# Fitting a minibinder to a tail terminator

A tyrosine on a loop is the only aromatic residue at this site on the tail terminator from Leucobacter komagatae. Around it lie strands bearing leucine, isoleucine and polar side chains, and a loop rich in small residues.

Target sequence: MSIRAQLGADLEAALPERKFRVVPHLGAVDRLAKPLVQLEQGTVSPSPGASGLRNVGVRVHVVTHLDGITEAAEDAVDALVLEVLDALESLRYLIVGTATKEVWGDTHLSYVIETDTLTRKVQP

Starting minibinder, 67 residues: MTLNEIADRITELALAGRFREAFRLFRRGRRMVDDGEPPEDAVYNFGMADLRLRHEARKAGFISPNQ

A model of the two together, with the target as the first chain:
């Protein structure tokens, strides 16, 4: 199971039931019935602690379900990112960094949350 | 100190902003990994402590973003 799939399952379980759609990959965003969380593996680097481990940077995109860039969409995404941060911070294997406001696809207010974790190398 | 105890202490020091002490302890733990065969869960915990230390140190400006 990929880091993205593992994190996606754990994040969905930690978030309020049925409130978020969690997708463990990037994709096009057209119309949303509810808030979307997309996971992007942005970096992979050696772990200074051990040669059997790798540091994995995962960017967590929180996208509002509201159409356009409006006050309502801004308020919604600001509130949603705090819920996602709380859920991410509940995962002991995850280091949660900065959340930065962005615009997804020129139409959706969003946040990108920087996270880091470790993965084990595949054993021979 | 065991590697698990080192990992716990590094995390405490990192959260307290005591980065020089934390990195000194990291180097000690790294030698235990290099020279011995500690349990895999201890190695993982040590790796997570290192990741936390570097995160806190970068946030505080003690090390550069590339370290």
């Amino acid at each position: 199971m990929s880091i993205r799939a593992q994190l996606g399952a754990d994040l969905e379980a930690a978030l309020p039931e049925r409130k978020f759609r969690v997708v463990p990959h990037l994709g096009a965003v057209d119309r949303l019935a509810k808030p979307l969380v997309q996971l992007e593996q942005g970096t992979v680097s050696p772990s200074p602690g051990a040669s059997g481990l790798r540091n994995v940077g995962v960017r967590v995109h929180v996208v509002t379900h509201l159409d356009g860039i409006t006050e309502a969409a801004e308020d919604a995404v600001d509130a949603l990112v705090l819920e996602v941060l709380d859920a991410l911070e509940s995962l002991r294997y995850l280091i949660v960094g900065t959340a930065t406001k962005e615009v997804w696809g020129d139409t959706h207010l969003s946040y990108v949350i920087e996270t880091d974790t470790l993965t084990r190398k595949v054993q021979p | 100190m065991t590697l698990n105890e080192i990992a716990d202490r590094i995390t405490e020091l990192a959260l307290a902003g005591r980065f020089r002490e934390a990195f000194r302890l990291f180097r000690r733990g790294r030698r235990m990994v290099d020279d011995g065969e500690p349990p895999e869960d201890a190695v993982y915990n040590f790796g997570m402590a290192d990741l936390r230390l570097r995160h806190e140190a970068r946030k505080a400006g003690f090390i550069s973003p590339n370290q």

Every structure and outcome described here was predicted by computer, and none has been tested at the bench.

At the start, the binder's third helix lay across target Tyr93, Ile95 and Leu118. Its second helix met the target loop at Pro48 and Gly49, and the binder loop joining these helices reached target Arg120. Each trial swapped residues in the working design, meaning the best binder so far, and was judged against it.

## Trial 1: Arg30Glu and Arg52Trp

Binder Arg30, on the second helix, hydrogen-bonded to the backbone of target Pro48 and Gly49, while Arg52, on the third, rested against target Ile95. Swapping them for glutamate and tryptophan was predicted to be deleterious, and the starting design stayed. The variant could not be placed reliably, so no new contacts explain the result. Glutamate's inability to donate arginine's hydrogen bonds may have contributed.

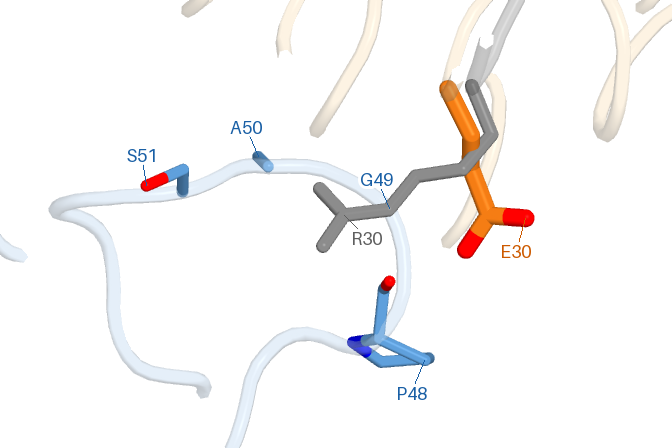
Arg30Glu near target Pro48 and Gly49, with the old side chain in gray, the new one in orange and target residues in blue. Each close-up shows one of several predicted models, with close polar atoms joined by dashes; the text counts only contacts that most of the models share.

## Trial 2: Glu40Asp and Met48Phe

In the binder's loop, Glu40 made a backbone hydrogen bond to target Arg120. On the third helix, Met48 touched target Tyr93, Ile95 and Leu118. Computed binding went up with aspartate and phenylalanine, and both entered the working design.

Each new residue kept its predecessor's partners. Binder Tyr44 gained a hydrogen bond to the backbone of target Leu118, and binder Leu51 traded target Leu118 for Asn55. A rigid ring may have suited this hydrophobic patch better than flexible methionine, though neither swap was tested alone.

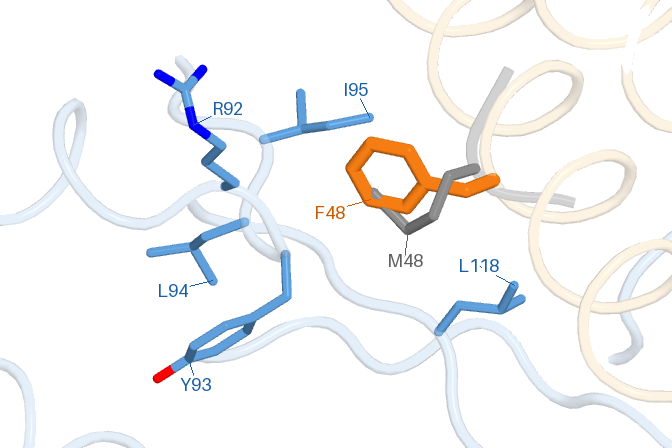
Met48Phe beside target Tyr93, Ile95 and Leu118.

## Trial 3: Pro39Val and Gly47Trp

Pro39, in the binder's loop, had no lasting contact with the target, and Gly47, on the third helix, only grazed target Ser47, Leu53 and Leu118. With valine and tryptophan, the binder was predicted to bind better, and both swaps were kept.

Trp47 lay against target Gly49, Ala50 and Leu53. Val39 met target Gly52 and Leu53 and made a backbone hydrogen bond to Arg120, while binder Asp40 lost its own. The binder also shifted: its Asp41 formed a salt bridge with target Arg120, its Tyr44 reached target Leu53, and its Phe26 left the target loop. The pair probably helped by covering nonpolar surface around target Leu53.

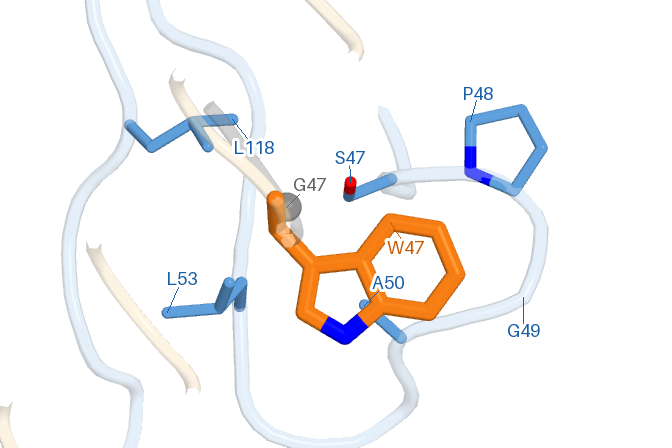
Gly47Trp beside target Gly49, Ala50 and Leu53.

## Trial 4: Phe48Ile

Binder Phe48 now lay along the target from Arg92 to Ile95. Replacing it with isoleucine was predicted to be beneficial, and this became the working design.

Ile48 touched target Tyr93 and Leu118. Binder Tyr44 gained contact with target Tyr93 and a hydrogen bond to Thr117, and Asp8, on the first helix, formed a salt bridge with target Arg92. The smaller, branched side chain may have let its neighbours settle closer while still covering the hydrophobic patch.

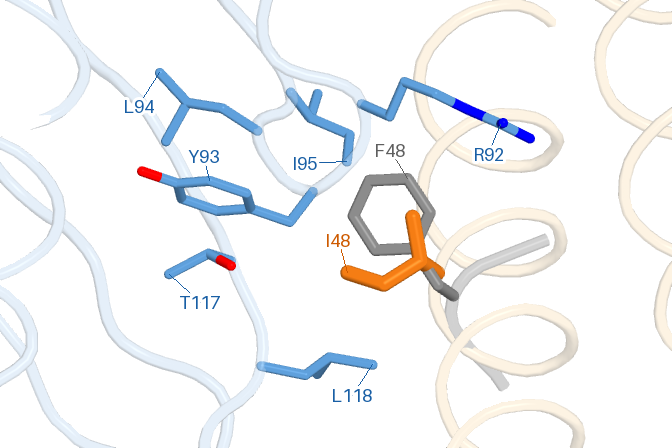
Phe48Ile among target Arg92, Tyr93, Ile95 and Leu118.

## Trial 5: Val39Phe and Ile48Arg

Binder Val39 sat against target Gly52 and Leu53, and binder Ile48 against target Tyr93 and Leu118. Phenylalanine and arginine in their places sent computed binding sharply down, and both were dropped. No trustworthy arrangement of the complex emerged. Crowding at the loop and a charge on hydrophobic surface are both plausible causes.

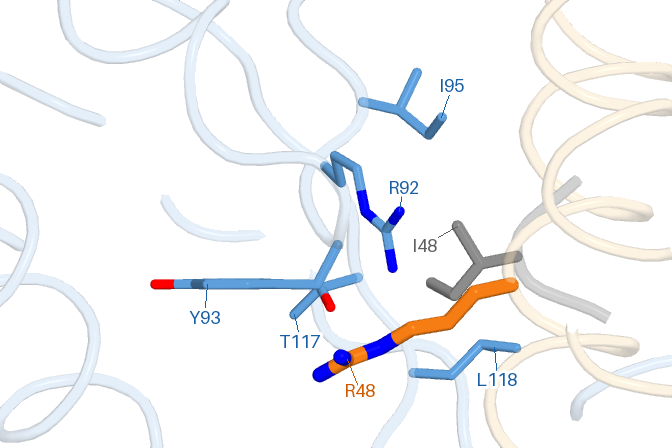
Ile48Arg with target Arg92, Tyr93 and Leu118.

## Trial 6: Arg30Met and Tyr44Phe

By now binder Arg30 only brushed target Gly49. Binder Tyr44 touched target Leu53, Tyr93, Leu118 and Arg120, and hydrogen-bonded to Thr117 and the Leu118 backbone. The swaps to methionine and phenylalanine were predicted to be neutral, leaving the working design unchanged.

Met30 found no stable partner. Phe44 lost the hydrogen bonds and target Tyr93 but kept the other contacts. This suggests that the ring mattered more than its hydroxyl, perhaps because an interface hydrogen bond largely replaces one made with water.

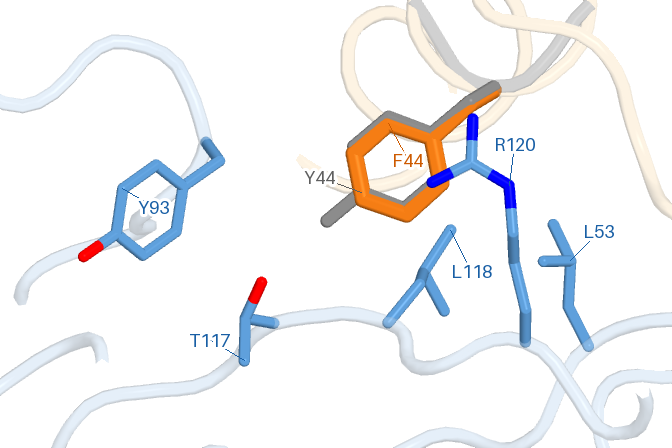
Tyr44Phe among target Leu53, Thr117, Leu118 and Arg120.

## Trial 7: Asp8Glu and Trp47Gly

This trial lengthened binder Asp8, the salt-bridge partner of target Arg92, and removed the Trp47 side chain that covered target Gly49, Ala50 and Leu53. The combination was expected to hurt badly and was discarded.

Glu8 scarcely reached target Arg92, and Gly47 only skimmed target Leu53 and Leu118. The binder's loop also lost its outer contacts, those of Glu37 with target Gly52 and Val122 and of Pro38 with target Pro124. Removing the large ring probably left surface uncovered, although the broken salt bridge may share the blame.

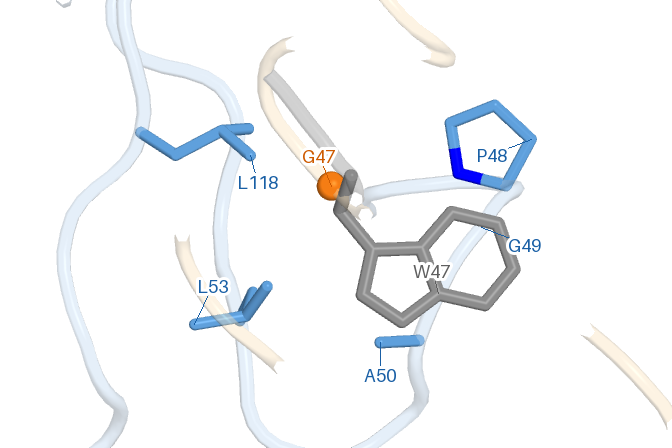
Trp47Gly near target Gly49, Ala50 and Leu53.

## Trial 8: Trp47Phe and Ile48His

On the third helix, Trp47 faced target Gly49, Ala50 and Leu53, and Ile48 faced target Tyr93 and Leu118. The variant with phenylalanine and histidine was predicted to bind far worse and was set aside.

Phe47 kept the same partners, while His48 touched target Tyr93 and Ile95 and hydrogen-bonded to the Tyr93 backbone. However, it left target Leu118, and the binder lost its Asp8 salt bridge and Glu37 contacts. A smaller ring at 47, a more polar residue at 48, or both may have reduced hydrophobic burial.

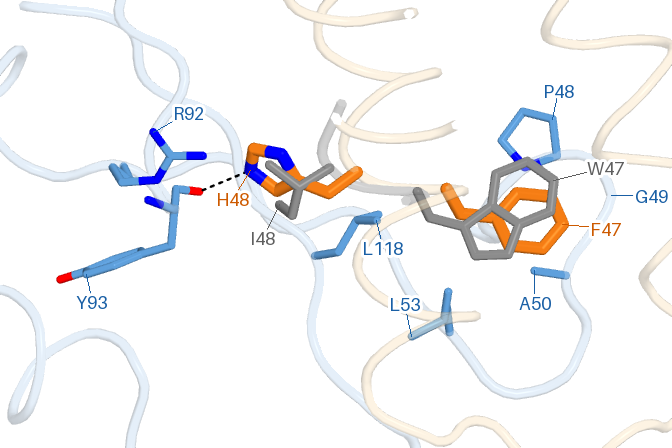
Trp47Phe and Ile48His with target Gly49, Leu53, Tyr93 and Leu118.

## Trial 9: Asp40Gln

Binder Asp40 made only glancing contact with target Arg120. A lone swap to glutamine was predicted to be deleterious, so aspartate stayed. Gln40 gained a backbone hydrogen bond to target Arg120, but the outer contacts of binder Glu37 and Pro38 were lost. Aspartate may have helped shape the loop, as it often does just before a helix, or its charge may have suited the nearby arginine.

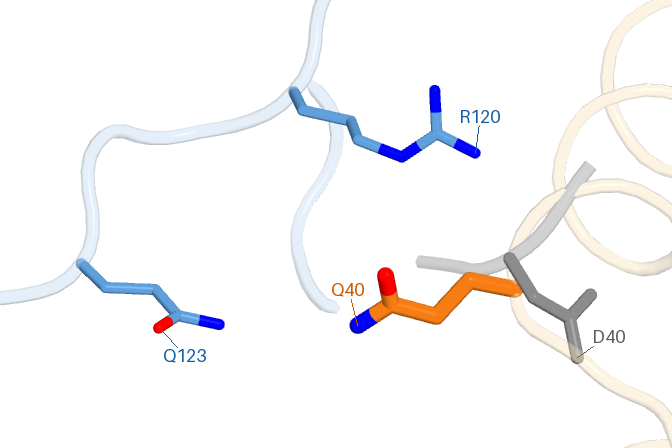
Asp40Gln beside target Arg120 and Gln123.

## Trial 10: Val39Tyr and Tyr44Asp

Tyrosine replaced binder Val39, next to target Gly52 and Leu53, and aspartate replaced binder Tyr44, whose ring lay among target Leu53, Tyr93, Leu118 and Arg120. Computed binding fell steeply, and neither swap was kept. The binder's position was too uncertain to read contacts from. Exchanging a central ring for a short, charged group was probably costly, and the loop may also have been crowded.

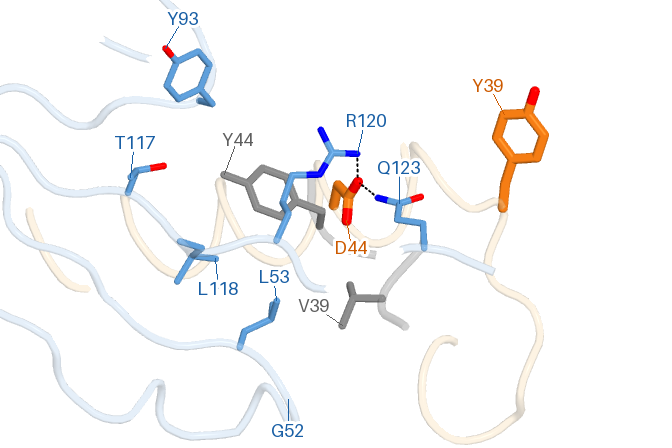
Val39Tyr and Tyr44Asp with target Gly52, Leu53, Leu118 and Arg120.

## Trial 11: Asp8Trp and Val39Glu

Binder Asp8 paired with target Arg92, while binder Val39 touched target Gly52 and Leu53 and bonded through its backbone to Arg120. Tryptophan and glutamate here were expected to hurt, and the working design stood.

Trp8 hardly met target Arg92, and Glu39 held no consistent contact. Binder Asp40 took over the backbone bond, and the loop's outer contacts disappeared. Either the missing salt bridge or a poor match between glutamate and valine's nonpolar niche could account for the decline.

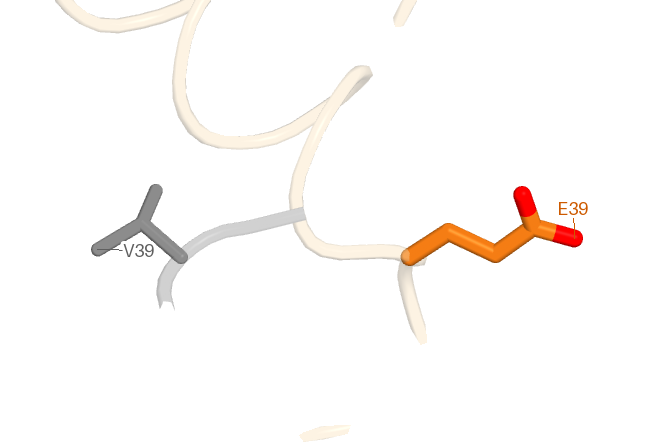
Val39Glu, with the old binder laid onto the new pose and no target residue near enough to draw.

## Trial 12: Pro38Ser and Asp40Glu

In the binder's loop, Pro38 rested on target Val122 and Pro124, and Asp40 lightly touched target Arg120. With serine and glutamate, computed binding went down, so both were rejected.

Ser38 had no regular partner, and Glu40 remained at the fringe of target Arg120. Binder Glu37 and Val39 both lost target Gly52, and Glu37 also lost Val122. Proline restricts backbone motion, so its removal may have loosened the loop, as may the loss of aspartate.

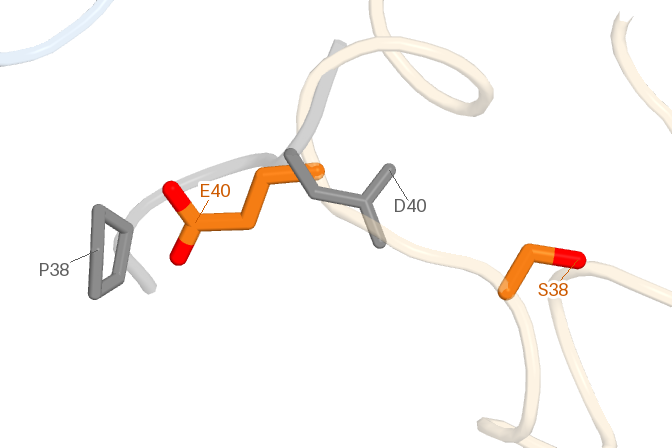
Pro38Ser and Asp40Glu, with the old binder superimposed on the new pose and no target residue within drawing range.

## Trial 13: Ile48Val and Leu51Tyr

Binder Ile48, against target Tyr93 and Leu118, was trimmed to valine. One helical turn along, Leu51, which lay over target Ile95, Asp116, Thr117 and Leu118, became tyrosine. The pair was predicted to be strongly deleterious and went no further. Without a dependable model of the complex, the cause remains open, though tyrosine may have been too large to fit against the strands.

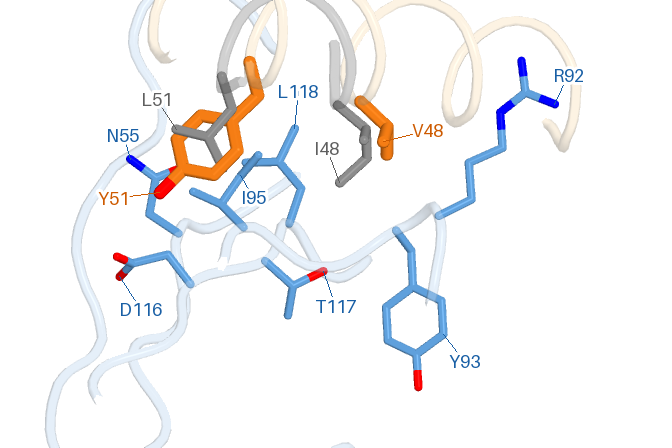
Ile48Val and Leu51Tyr with target Tyr93, Ile95, Asp116 and Leu118.

## Trial 14: Ile48Arg

Arginine again replaced binder Ile48 beside target Tyr93 and Leu118, this time alone. The variant was predicted to bind much worse, and isoleucine was retained.

Arg48 touched the same residues, but the binder loop's outer contacts vanished. A long, positive side chain probably fitted poorly on a hydrophobic patch close to target Arg92. This swap could have sufficed to explain trial 5, which therefore says little about phenylalanine at 39.

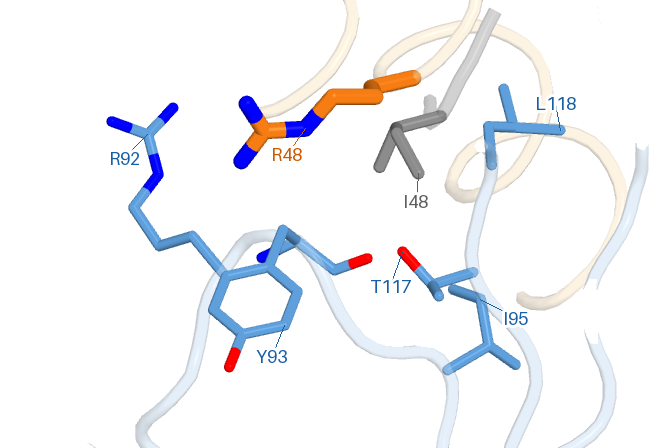
Ile48Arg near target Arg92, Tyr93, Ile95 and Leu118.

## Trial 15: Val39Trp and Arg54Val

Binder Val39 was tucked against target Gly52 and Leu53, whereas Arg54, on the third helix, had no persistent target contact. Swapping them for tryptophan and valine was expected to hurt severely, and neither was adopted.

Trp39 touched target Leu53 and Arg120 but lost Gly52 and the backbone hydrogen bond, and the loop's outer contacts went too. Val54 stayed uninvolved. Excess bulk at 39 seems the likelier cause, although valine can also destabilize a helix.

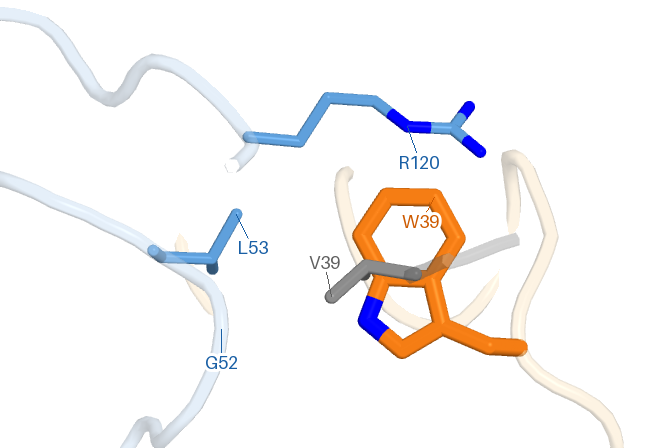
Val39Trp beside target Gly52, Leu53 and Arg120.

## Trial 16: His55Lys

On the third helix, His55 leaned on target Ile95 and hydrogen-bonded to the backbone of Val96. Lysine lowered computed binding, so histidine remained.

Lys55 kept target Ile95 and exchanged the hydrogen bond for a salt bridge with Asp116. Binder Glu37 gained a hydrogen bond to target Gln123, but the loop lost target Val122 and Pro124, and binder Leu51 lost target Asp116. A salt bridge from a flexible side chain apparently did not make up for histidine's fit.

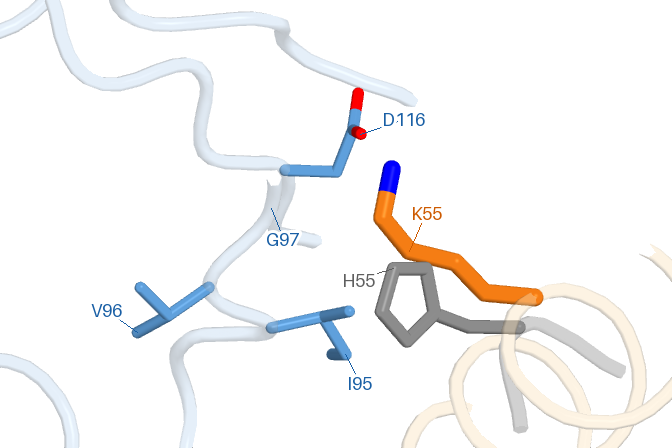
His55Lys with target Ile95, Val96 and Asp116.

## Trial 17: Ile48Val and Arg52Gln

Binder Ile48 contacted target Tyr93 and Leu118, while binder Arg52 lay on target Ile95 and hydrogen-bonded to the backbone of Arg92 and Leu94. Shortening them to valine and glutamine brought a large drop in computed binding, and the swaps were abandoned.

Both residues kept their nonpolar contacts, but Gln52 made neither backbone bond, and the loop's outer contacts were lost. Glutamine may have lacked the reach, and valine may have filled its space less well. Their shares cannot be separated.

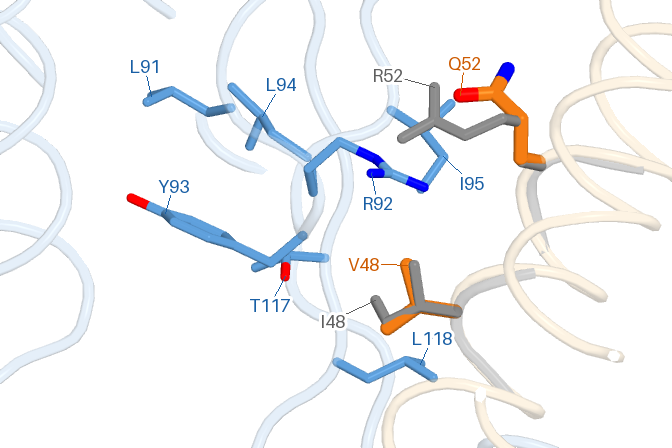
Ile48Val and Arg52Gln with target Arg92, Tyr93, Leu94 and Ile95.

## Trial 18: Leu51Ile and His55Trp

Binder Leu51 spanned target Ile95 and Asp116 through Leu118, and binder His55 touched target Ile95 and bonded to the Val96 backbone. With isoleucine and tryptophan, the binder was predicted to bind worse, and the working design was retained.

Ile51 kept only target Ile95 and Leu118. Trp55 lay on target Ile95 and Gly97 without the hydrogen bond, and the loop gave up its outer contacts. Both new residues are hydrophobic, which suggests that shape and hydrogen-bond geometry also counted here.

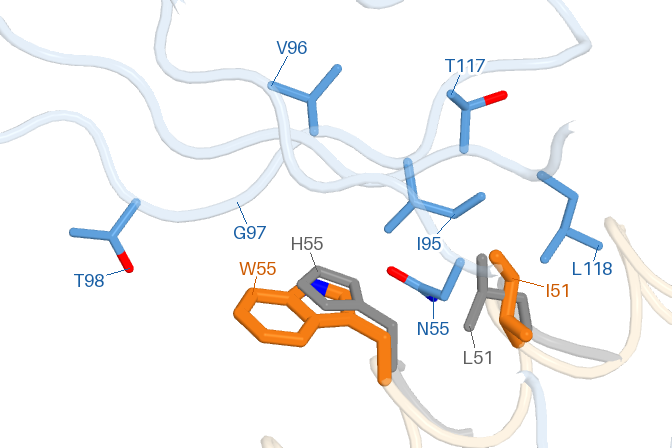
Leu51Ile and His55Trp near target Ile95, Val96, Gly97 and Leu118.

## Trial 19: Ile48Thr and Arg54His

Threonine replaced binder Ile48 at target Tyr93 and Leu118, and histidine replaced binder Arg54, which had no firm partner. The change was predicted to be deleterious and was not carried forward.

Thr48 kept only target Tyr93, and His54 did not engage. Binder Asp40 regained its backbone bond to target Arg120 as the loop's outer contacts fell away. Threonine was probably too small and polar to cover target Leu118, though an effect from position 54 cannot be excluded.

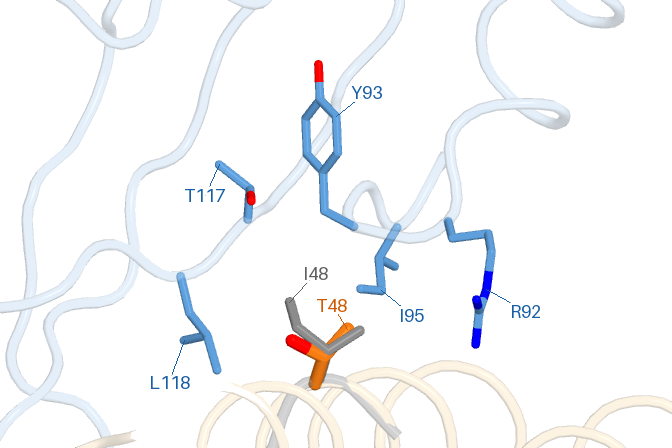
Ile48Thr beside target Tyr93 and Leu118.

## The final design

The best design was the one from trial 4, carrying Pro39Val, Glu40Asp, Gly47Trp and Met48Ile. It was predicted to bind far better than the start, and its interface was modelled with confidence.

Final sequence: MTLNEIADRITELALAGRFREAFRLFRRGRRMVDDGEPVDDAVYNFWIADLRLRHEARKAGFISPNQ

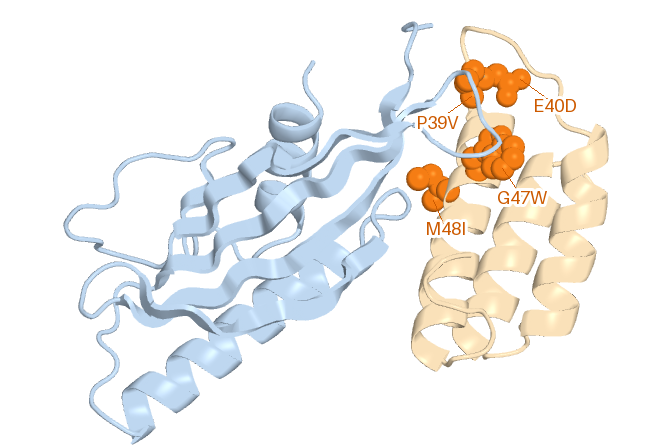
The whole final complex, with the target in pale blue, the binder in pale orange and side chains that differ from the start as orange spheres.

## What this target wants from a binder

The predictions favored a hydrophobic helix face over target Leu53, Tyr93, Ile95 and Leu118. On the binder, that meant an aromatic ring at 44, where the hydroxyl seemed dispensable, tryptophan at 47, isoleucine at 48 and leucine at 51. The evidence was most direct at 48, where single swaps put isoleucine ahead of phenylalanine and far ahead of arginine. The other core preferences rested on paired swaps.

Around this core, the favored binder used Arg52 and His55 to hydrogen-bond to the target backbone, and Asp8 and Asp41 to pair with target Arg92 and Arg120. Its loop did best with Pro38, a compact Val39 and Asp40, with Glu37 and Pro38 reaching the target's C-terminal tail. Many poorer variants lost those outer contacts even after distant swaps, so the loss may have been a symptom of poor seating.

The predictions argued against charged or polar replacements in the core apart from the existing tyrosine, smaller residues at 47, bulky or acidic residues at 39, and a large ring at 51. They also gave no reason to disturb a close fit for the sake of a new hydrogen bond or salt bridge, since several variants gained one while computed binding went down.